# Reading a minibinder's grip on spermidine synthase, swap by swap

On spermidine synthase from Legionella, an exposed strand edge runs beside a hydrophobic patch fringed with basic side chains. A 64-residue minibinder covers this surface, pairing its first strand with the edge and laying its second helix over the patch.

Target sequence: MRWKTFAGRCIHRDMFDAKVHQNMVYRWLTLGSDALQTVINRRHPERSVLQYVQPLIFAAKTCPGDSCLLGLGGAGAAHALAPYLEGFQLDVVEQSLHVIEMAHTYFMTSRIRDLRVIHQEALFFLQHTDSRYQHMMIDLFNAHFFPRHCNSADFFKYCREVLLPGGVLAVNLANVEEQWPIFNLIRVHFQHCTIVMPVKGTANMVVLAYKGSSINPILSVLRQSARLKHLIWDAHWGYLAQINVSS

Starting binder: MIKFPLRKHDNDSEESLDFIAAIILKFSRNAFASGFDSTVFIVELSDGKTVRLEVSRDGEVREL

Backbone model:
């Protein structure tokens, strides 16, 4: 991963400390830190680069349906999911007009046919939307932390309310110290119907939470897709799974 | 250094068992950082059998 962004040239810098770098193959976004918000393959943006992306989009990719992505960044997850939408809508919610403009200018969001970008704060969107989704993906990475106002019981309550029955929440958790507390918030609101997916080679984990009475439907999907690599159960974390990712 | 007891279950590849051990180490550290003194992992092996492993805060790993 780090070698893919080696020797990049800065092609954009602004007063909001947003930077865009590129090399011959990749283009990437940073927002006020060295943390990579997004890395895209310039010729094949649908080929995900950051390792958390495939676990994050797994359910939406496998079982197509109307989807909501909270957090646009440089559109890495949106690009990766786009070929698998099958005519379903992808709504992406982003609070920063600047990030939306950066994604449009440098990260090729116009190539995504079924994409709708909604300029709103994520919690406010969830509280007021009449839309309902088969999938919700949360990619609210902000420097090194999950946004404080989204790190709450109310946020995950509304995530569940906006999902259709049988819907799936997927949450990217990059900060190790926040992983356990946020995982607990998620699983309480989803009746412990959760699977944690550690992201190989990174500190990240992705939490899947199923809106249903048991985890078995999602476990069945993992087994039937031939993508389940390992299944581990832990008394504190519940199910831990790794999927095979096609790069 | 204490060996993980998974090696006696050699129906799985060495690479697969190494990855399982890495997950166990990662998530035991997270549990300990959250205040737990031990945790139990149930691992599904490639042949469908399960192995129960206890990881203690002191670094001991034992099959139950």
């Amino acid at each position: 991963m780090r070698w893919k962004t080696f020797a990049g040239r800065c092609i954009h810098r602004d007063m909001f400390d947003a930077k865009v770098h590129q090399n011959m193959v990749y283009r990437w976004l940073t927002l006020g830190s060295d943390a990579l918000q997004t890395v895209i393959n310039r010729r094949h943006p649908e080929r995900s680069v950051l390792q958390y992306v495939q676990p994050l989009i797994f359910a939406a990719k496998t079982c197509p349906g109307d989807s909501c992505l909270l957090g646009l960044g440089g559109a890495g997850a949106a690009h990766a999911l786009a070929p698998y939408l099958e005519g379903f809508q992808l709504d992406v919610v982003e609070q920063s007009l600047h990030v939306i403009e950066m994604a449009h200018t440098y990260f090729m969001t116009s190539r995504i046919r079924d994409l709708r970008v909604i300029h709103q704060e994520a919690l406010f969107f969830l509280q007021h939307t009449d839309s309902r989704y088969q999938h919700m993906m949360i990619d609210l990475f902000n420097a090194h932390f999950f946004p404080r106002h989204c790190n709450s019981a109310d946020f995950f309550k509304y995530c569940r309310e906006v999902l259709l029955p049988g819907g799936v929440l997927a949450v990217n958790l990059a900060n190790v110290e926040e992983q356990w507390p946020i995982f607990n918030l998620i699983r309480v609101h989803f009746q412990h119907c959760t699977i944690v997916m550690p992201v190989k080679g990174t500190a990240n984990m992705v939490v899947l939470a199923y809106k249903g009475s048991s985890i078995n439907p999602i476990l069945s999907v993992l087994r039937q897709s031939a993508r389940l690599k390992h299944l581990i159960w832990d008394a504190h974390w519940g199910y831990l799974a790794q999927i095979n990712v096609s790069s | 250094m204490i060996k993980f007891p998974l090696r006696k279950h050699d129906n799985d590849s060495e690479e697969s068992l190494d990855f399982i051990a890495a997950i166990i180490l990662k998530f035991s550290r997270n549990a300990f950082a959250s205040g737990f003194d031990s945790t139990v992992f149930i691992v599904e092996l490639s042949d469908g059998k399960t192995v129960r492993l206890e990881v203690s805060r002191d670094g001991e790993v034992r099959e139950l």

All structures and binding changes here are computed, not measured. Each design makes one swap in the running best, initially the starting binder.

## Design 1: S34R

Binder Ser34, on the second helix, has no steady target contact. Does S34R lose affinity?

Prediction: No, it gains a great deal.

Arginine reaches the target's Trp180, and laying a long side chain against that ring probably extends the interface. S34R is carried forward.

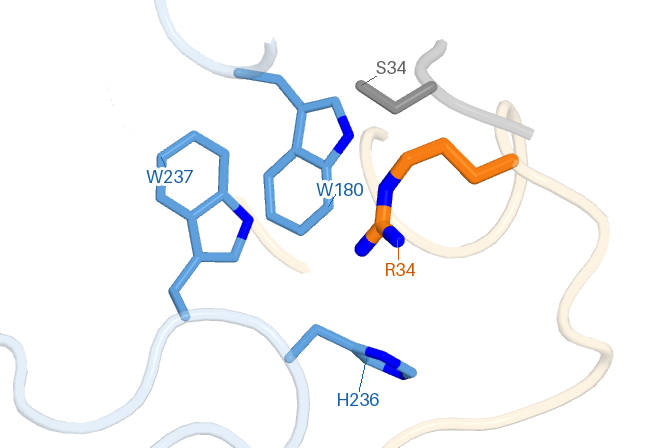
S34R, with the old side chain in gray, the new one in orange, and target Trp180, His236 and Trp237 in blue. Only one of the repeated predictions is pictured each time, with dashes for its possible hydrogen bonds; the text follows the consensus of the predictions, so the two can differ.

## Design 2: E44R

Binder Glu44, on the first strand, forms a salt bridge with target Arg223. It also touches target Leu231 and pairs with its backbone. How does E44R bind compared with the running best?

Prediction: Far more weakly.

The model cannot place this binder with confidence, so its contacts are unknown. Repulsion between the new arginine and Arg223 is a plausible cause. Glu44 stays.

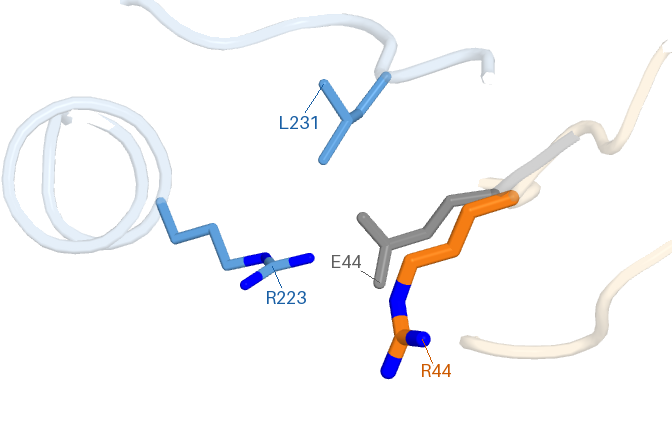
E44R beside target Arg223 and Leu231.

## Design 3: I42S

Binder Ile42, on the same strand, rests against target Trp233 and shares a backbone hydrogen bond with it. Claim: I42S binds better than the running best. Agree or disagree?

Prediction: Disagree; it binds worse.

Serine keeps the backbone bond but loses the packing. Hydrogen bonds from binder Asn30 to target Trp237 and binder Val40 to target Ala235 also disappear. A small, flexible residue may hold the strand less steadily. Ile42 stays.

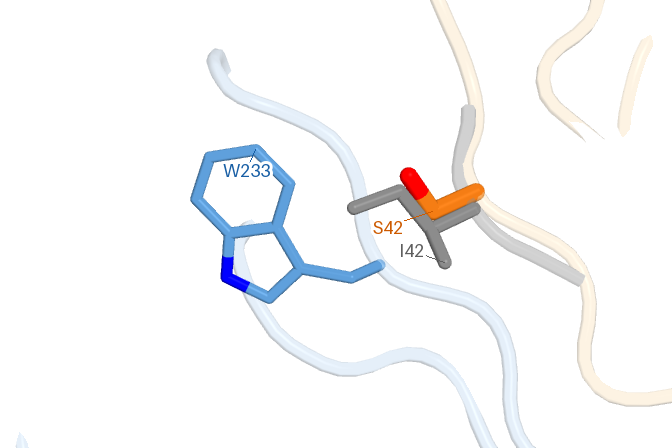
I42S beside target Trp233.

## Design 4: I20N

Binder Ile20, on the second helix, touches target His230 and Ile232. Is I20N a tighter or looser binder than the running best?

Prediction: Much looser.

Asparagine still touches Ile232 and hydrogen-bonds to His230, but that bond probably cannot repay the cost of taking a polar amide out of water. Ile20 stays.

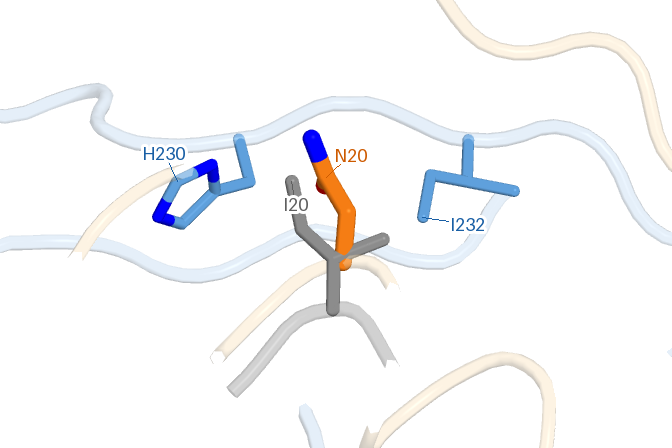
I20N with target His230 and Ile232.

## Design 5: R34A

Binder Arg34 lies against target Trp180. Does R34A lose affinity?

Prediction: Yes, a large amount.

Alanine makes no steady target contact, and binder Asn30 loses its hydrogen bond to target Trp237. A methyl group seems too short to reach Trp180. The swap is dropped.

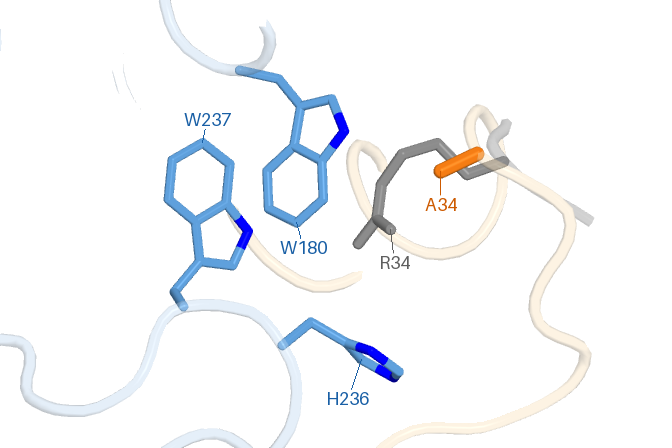
R34A with target Trp180, His236 and Trp237.

## Design 6: R34V

Valine now replaces binder Arg34, the partner of target Trp180. How does R34V compare with the running best?

Prediction: It binds far more weakly.

Valine also finds no lasting contact. Binder Asn30 loses its bond to target Trp237, and binder Glu15 its salt bridge to target Lys200. Hydrophobicity without reach appears insufficient, and Arg34 stays.

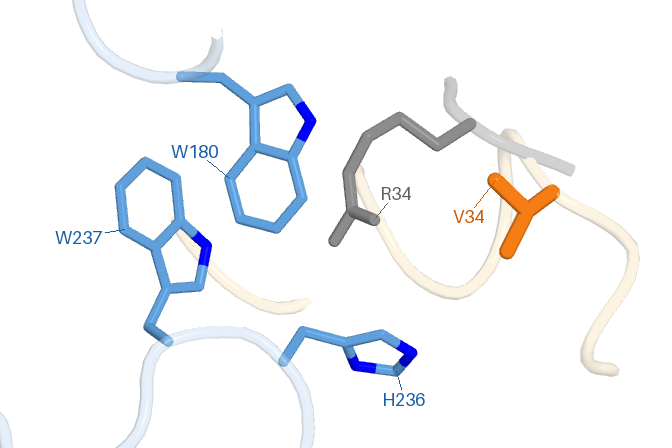
R34V with target Trp180, His236 and Trp237.

## Design 7: F27Y

Binder Phe27, on the second helix, nestles among target Pro198, Met205, Trp237 and Leu240. Claim: F27Y is the better binder. Agree or disagree?

Prediction: Disagree; it binds worse than the running best.

Tyrosine touches the same residues, while binder Phe19 loses contact with target His236's strand neighbour further back, His230. The added hydroxyl is probably a poor match for such a nonpolar pocket. Phe27 stays.

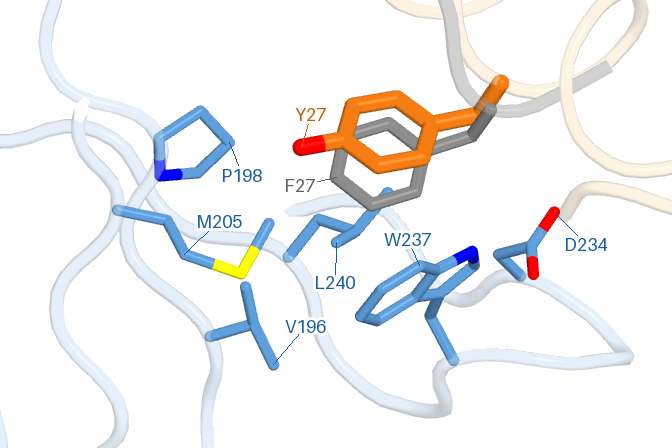
F27Y among target Val196, Pro198, Met205, Asp234, Trp237 and Leu240.

## Design 8: E44I

Isoleucine replaces binder Glu44, which bridges to target Arg223 and pairs with target Leu231. Is E44I tighter or looser than the running best?

Prediction: Neither; affinity is about the same.

The backbone bond and packing with Leu231 survive. The salt bridge goes, as does a hydrogen bond from binder Ser16 to target His230. The bridge thus looks dispensable, perhaps because isoleucine's preference for strands compensates. Glu44 stays.

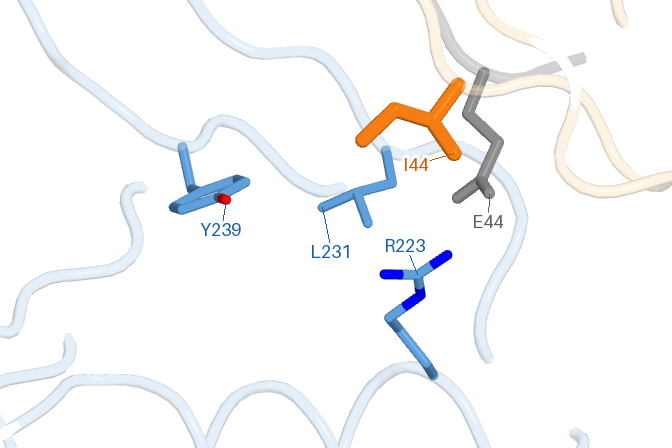
E44I with target Arg223, Leu231 and Tyr239.

## Design 9: I42T

Binder Ile42 meets target Trp233 through both backbone and side chain. Does I42T lose affinity?

Prediction: No, affinity is roughly preserved.

Threonine keeps the backbone bond and, among other shifts, binder Phe27 gains contact with target Val196. Like serine, it loses the Trp233 packing and binder Val40's bond to target Ala235, so those losses alone cannot explain serine's result. Threonine's branched shape may support the strand better. Ile42 stays.

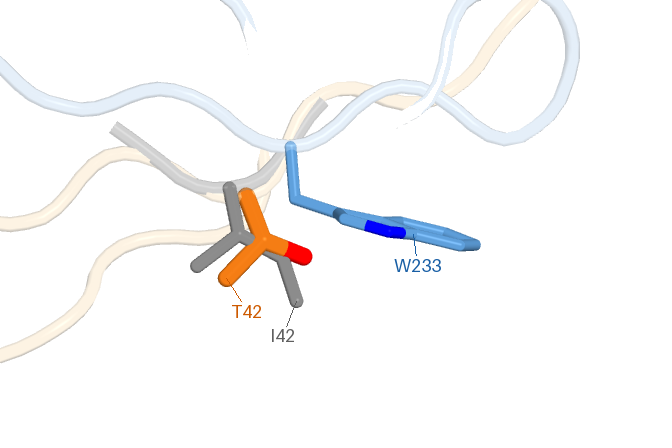
I42T beside target Trp233.

## Design 10: F19E

Binder Phe19, on the second helix, touches target Lys200, His230 and Gln242. How does F19E bind compared with the running best?

Prediction: Far more tightly.

Glutamate forms salt bridges with target Lys200 and Lys229, and both touches and hydrogen-bonds to His230. Binder Ile23 picks up Gln242, while binder Glu15, Ser16 and Ile20 give up contacts. An acid likely suits this basic rim better than an aromatic ring does. F19E is carried forward.

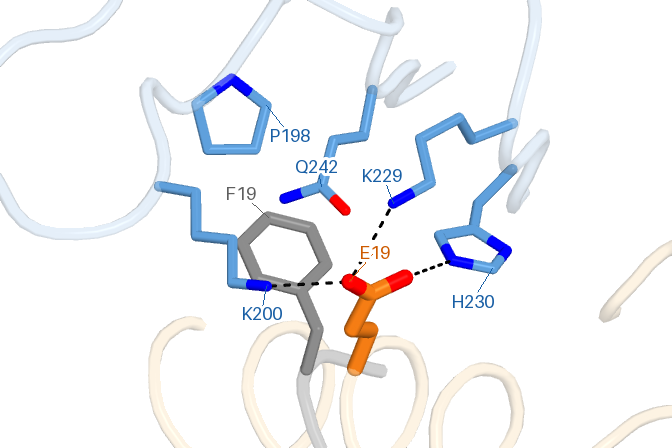
F19E among target Pro198, Lys200, Lys229, His230 and Gln242.

## Design 11: R34Q

Binder Arg34 still leans on target Trp180. Claim: R34Q binds better than the running best. Agree or disagree?

Prediction: Disagree; it's about equal.

Glutamine keeps the Trp180 contact, and binder Phe36 joins it there, suggesting that reach matters more than charge. Binder Asn30 loses its bond to target Trp237 here too, so that loss alone is unlikely to explain the alanine and valine results. Arg34 stays.

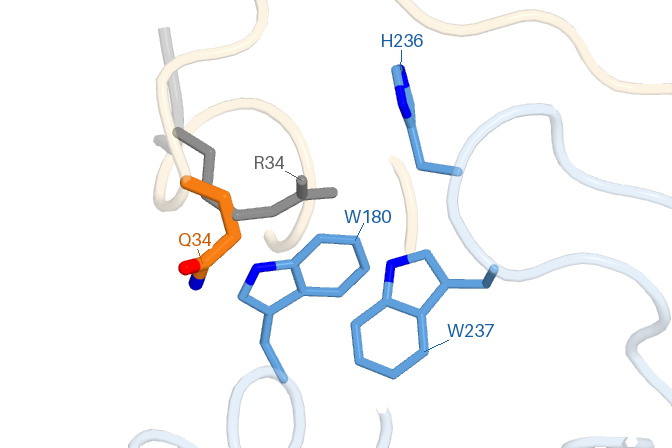
R34Q with target Trp180, His236 and Trp237.

## Design 12: P5I

Binder Pro5, in the first helix, has no steady contact with the target. Is P5I tighter or looser than the running best?

Prediction: Tighter.

Isoleucine makes no steady contact either, so the interface does not explain the gain. Proline lacks the backbone hydrogen that helices use for bonding, and replacing it may steady the binder's fold. P5I is carried forward.

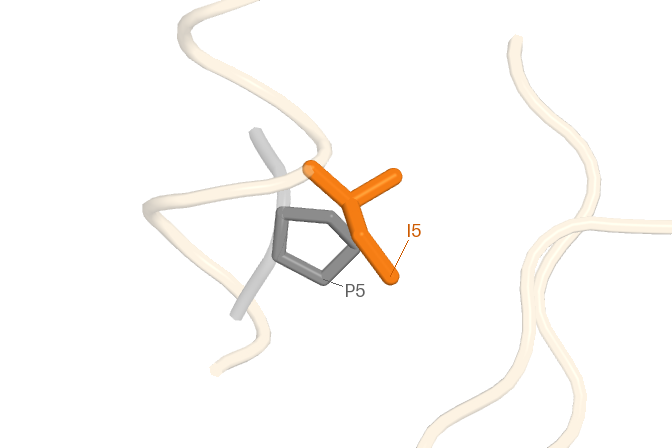
P5I, with no target residue close enough to draw.

## Design 13: V40L

Binder Val40, on the first strand, shares a backbone hydrogen bond with target Ala235. Does V40L lose affinity?

Prediction: No, it holds about level.

Leucine keeps that bond and also reaches target Trp233. The extra contact brings no clear benefit, suggesting that this position works mainly through its backbone. Val40 stays.

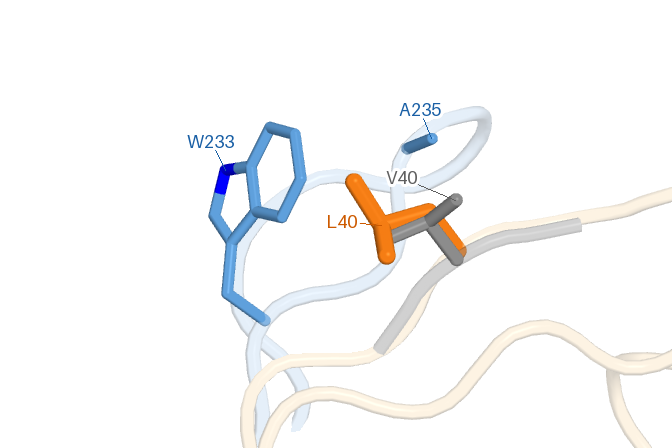
V40L with target Trp233 and Ala235.

## Design 14: R34Q with Ile5 in place

In the running best, which now carries Ile5, binder Arg34 touches target Trp180. How does R34Q compare in this setting?

Prediction: It binds about as well as the running best.

Glutamine both touches and hydrogen-bonds to Trp180, while nearby hydrogen bonds rearrange. Again, either long side chain seems able to do the job. Arg34 stays.

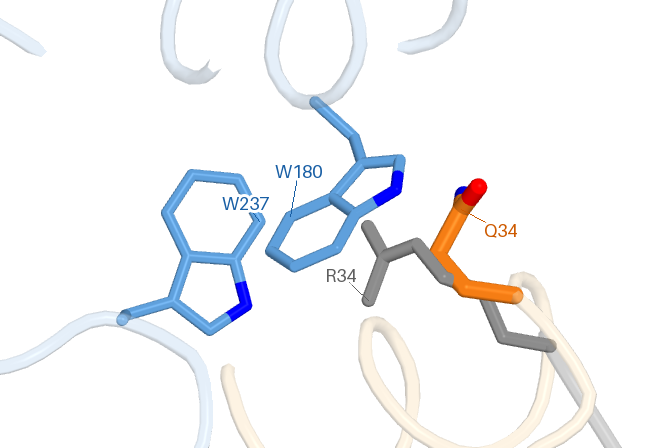
R34Q beside target Trp180 and Trp237.

## Design 15: I42D

Binder Ile42 sits against target Trp233 and pairs with its backbone. Claim: I42D binds better than the running best. Agree or disagree?

Prediction: Disagree; the two are about equal.

Aspartate preserves both interactions, so a hydrophobic side chain seems unnecessary. Aspartate is also a poor strand former, which means strand preference cannot fully explain why only serine fares worse. Ile42 stays.

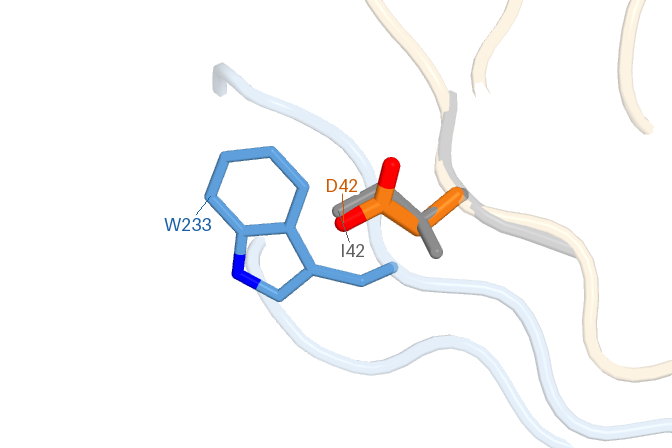
I42D beside target Trp233.

## What this target wants from a binder

The overall best is design 12, which combines S34R, F19E and P5I. It is predicted to bind far better than the start, with a confidently modelled interface.

Final binder: MIKFILRKHDNDSEESLDEIAAIILKFSRNAFARGFDSTVFIVELSDGKTVRLEVSRDGEVREL

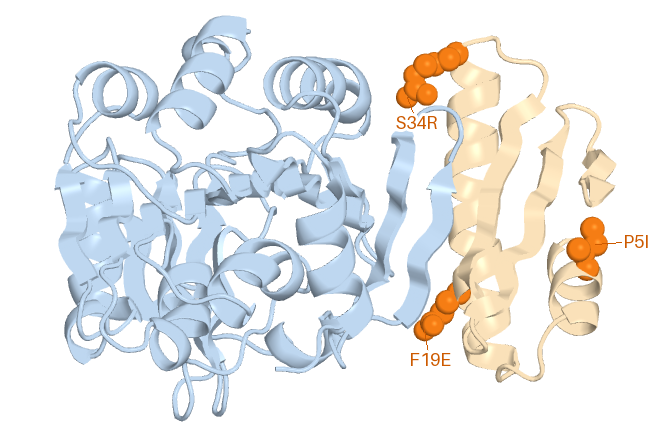
The final complex, with the target in pale blue, the binder in pale orange, and the P5I, F19E and S34R side chains as orange spheres.

On the binder's second helix, the predictions favor a nonpolar center: Ile20 against target His230, and Phe27 in the pocket of target Pro198, Met205, Trp237 and Leu240, with the untested Ile23 between them. At the margins, they favor glutamate at binder position 19, facing target Lys200 and Lys229, and arginine or glutamine at 34, long enough to reach target Trp180.

Binder strand positions 40, 42 and 44 pair with the backbone of target Ala235, Trp233 and Leu231, and tolerate more side-chain variety. Away from the interface, isoleucine is favored over proline at binder position 5.

The predictions argue against adding polar groups at binder positions 20 and 27, short side chains at 34, serine at 42, and arginine at 44, opposite the target's Arg223.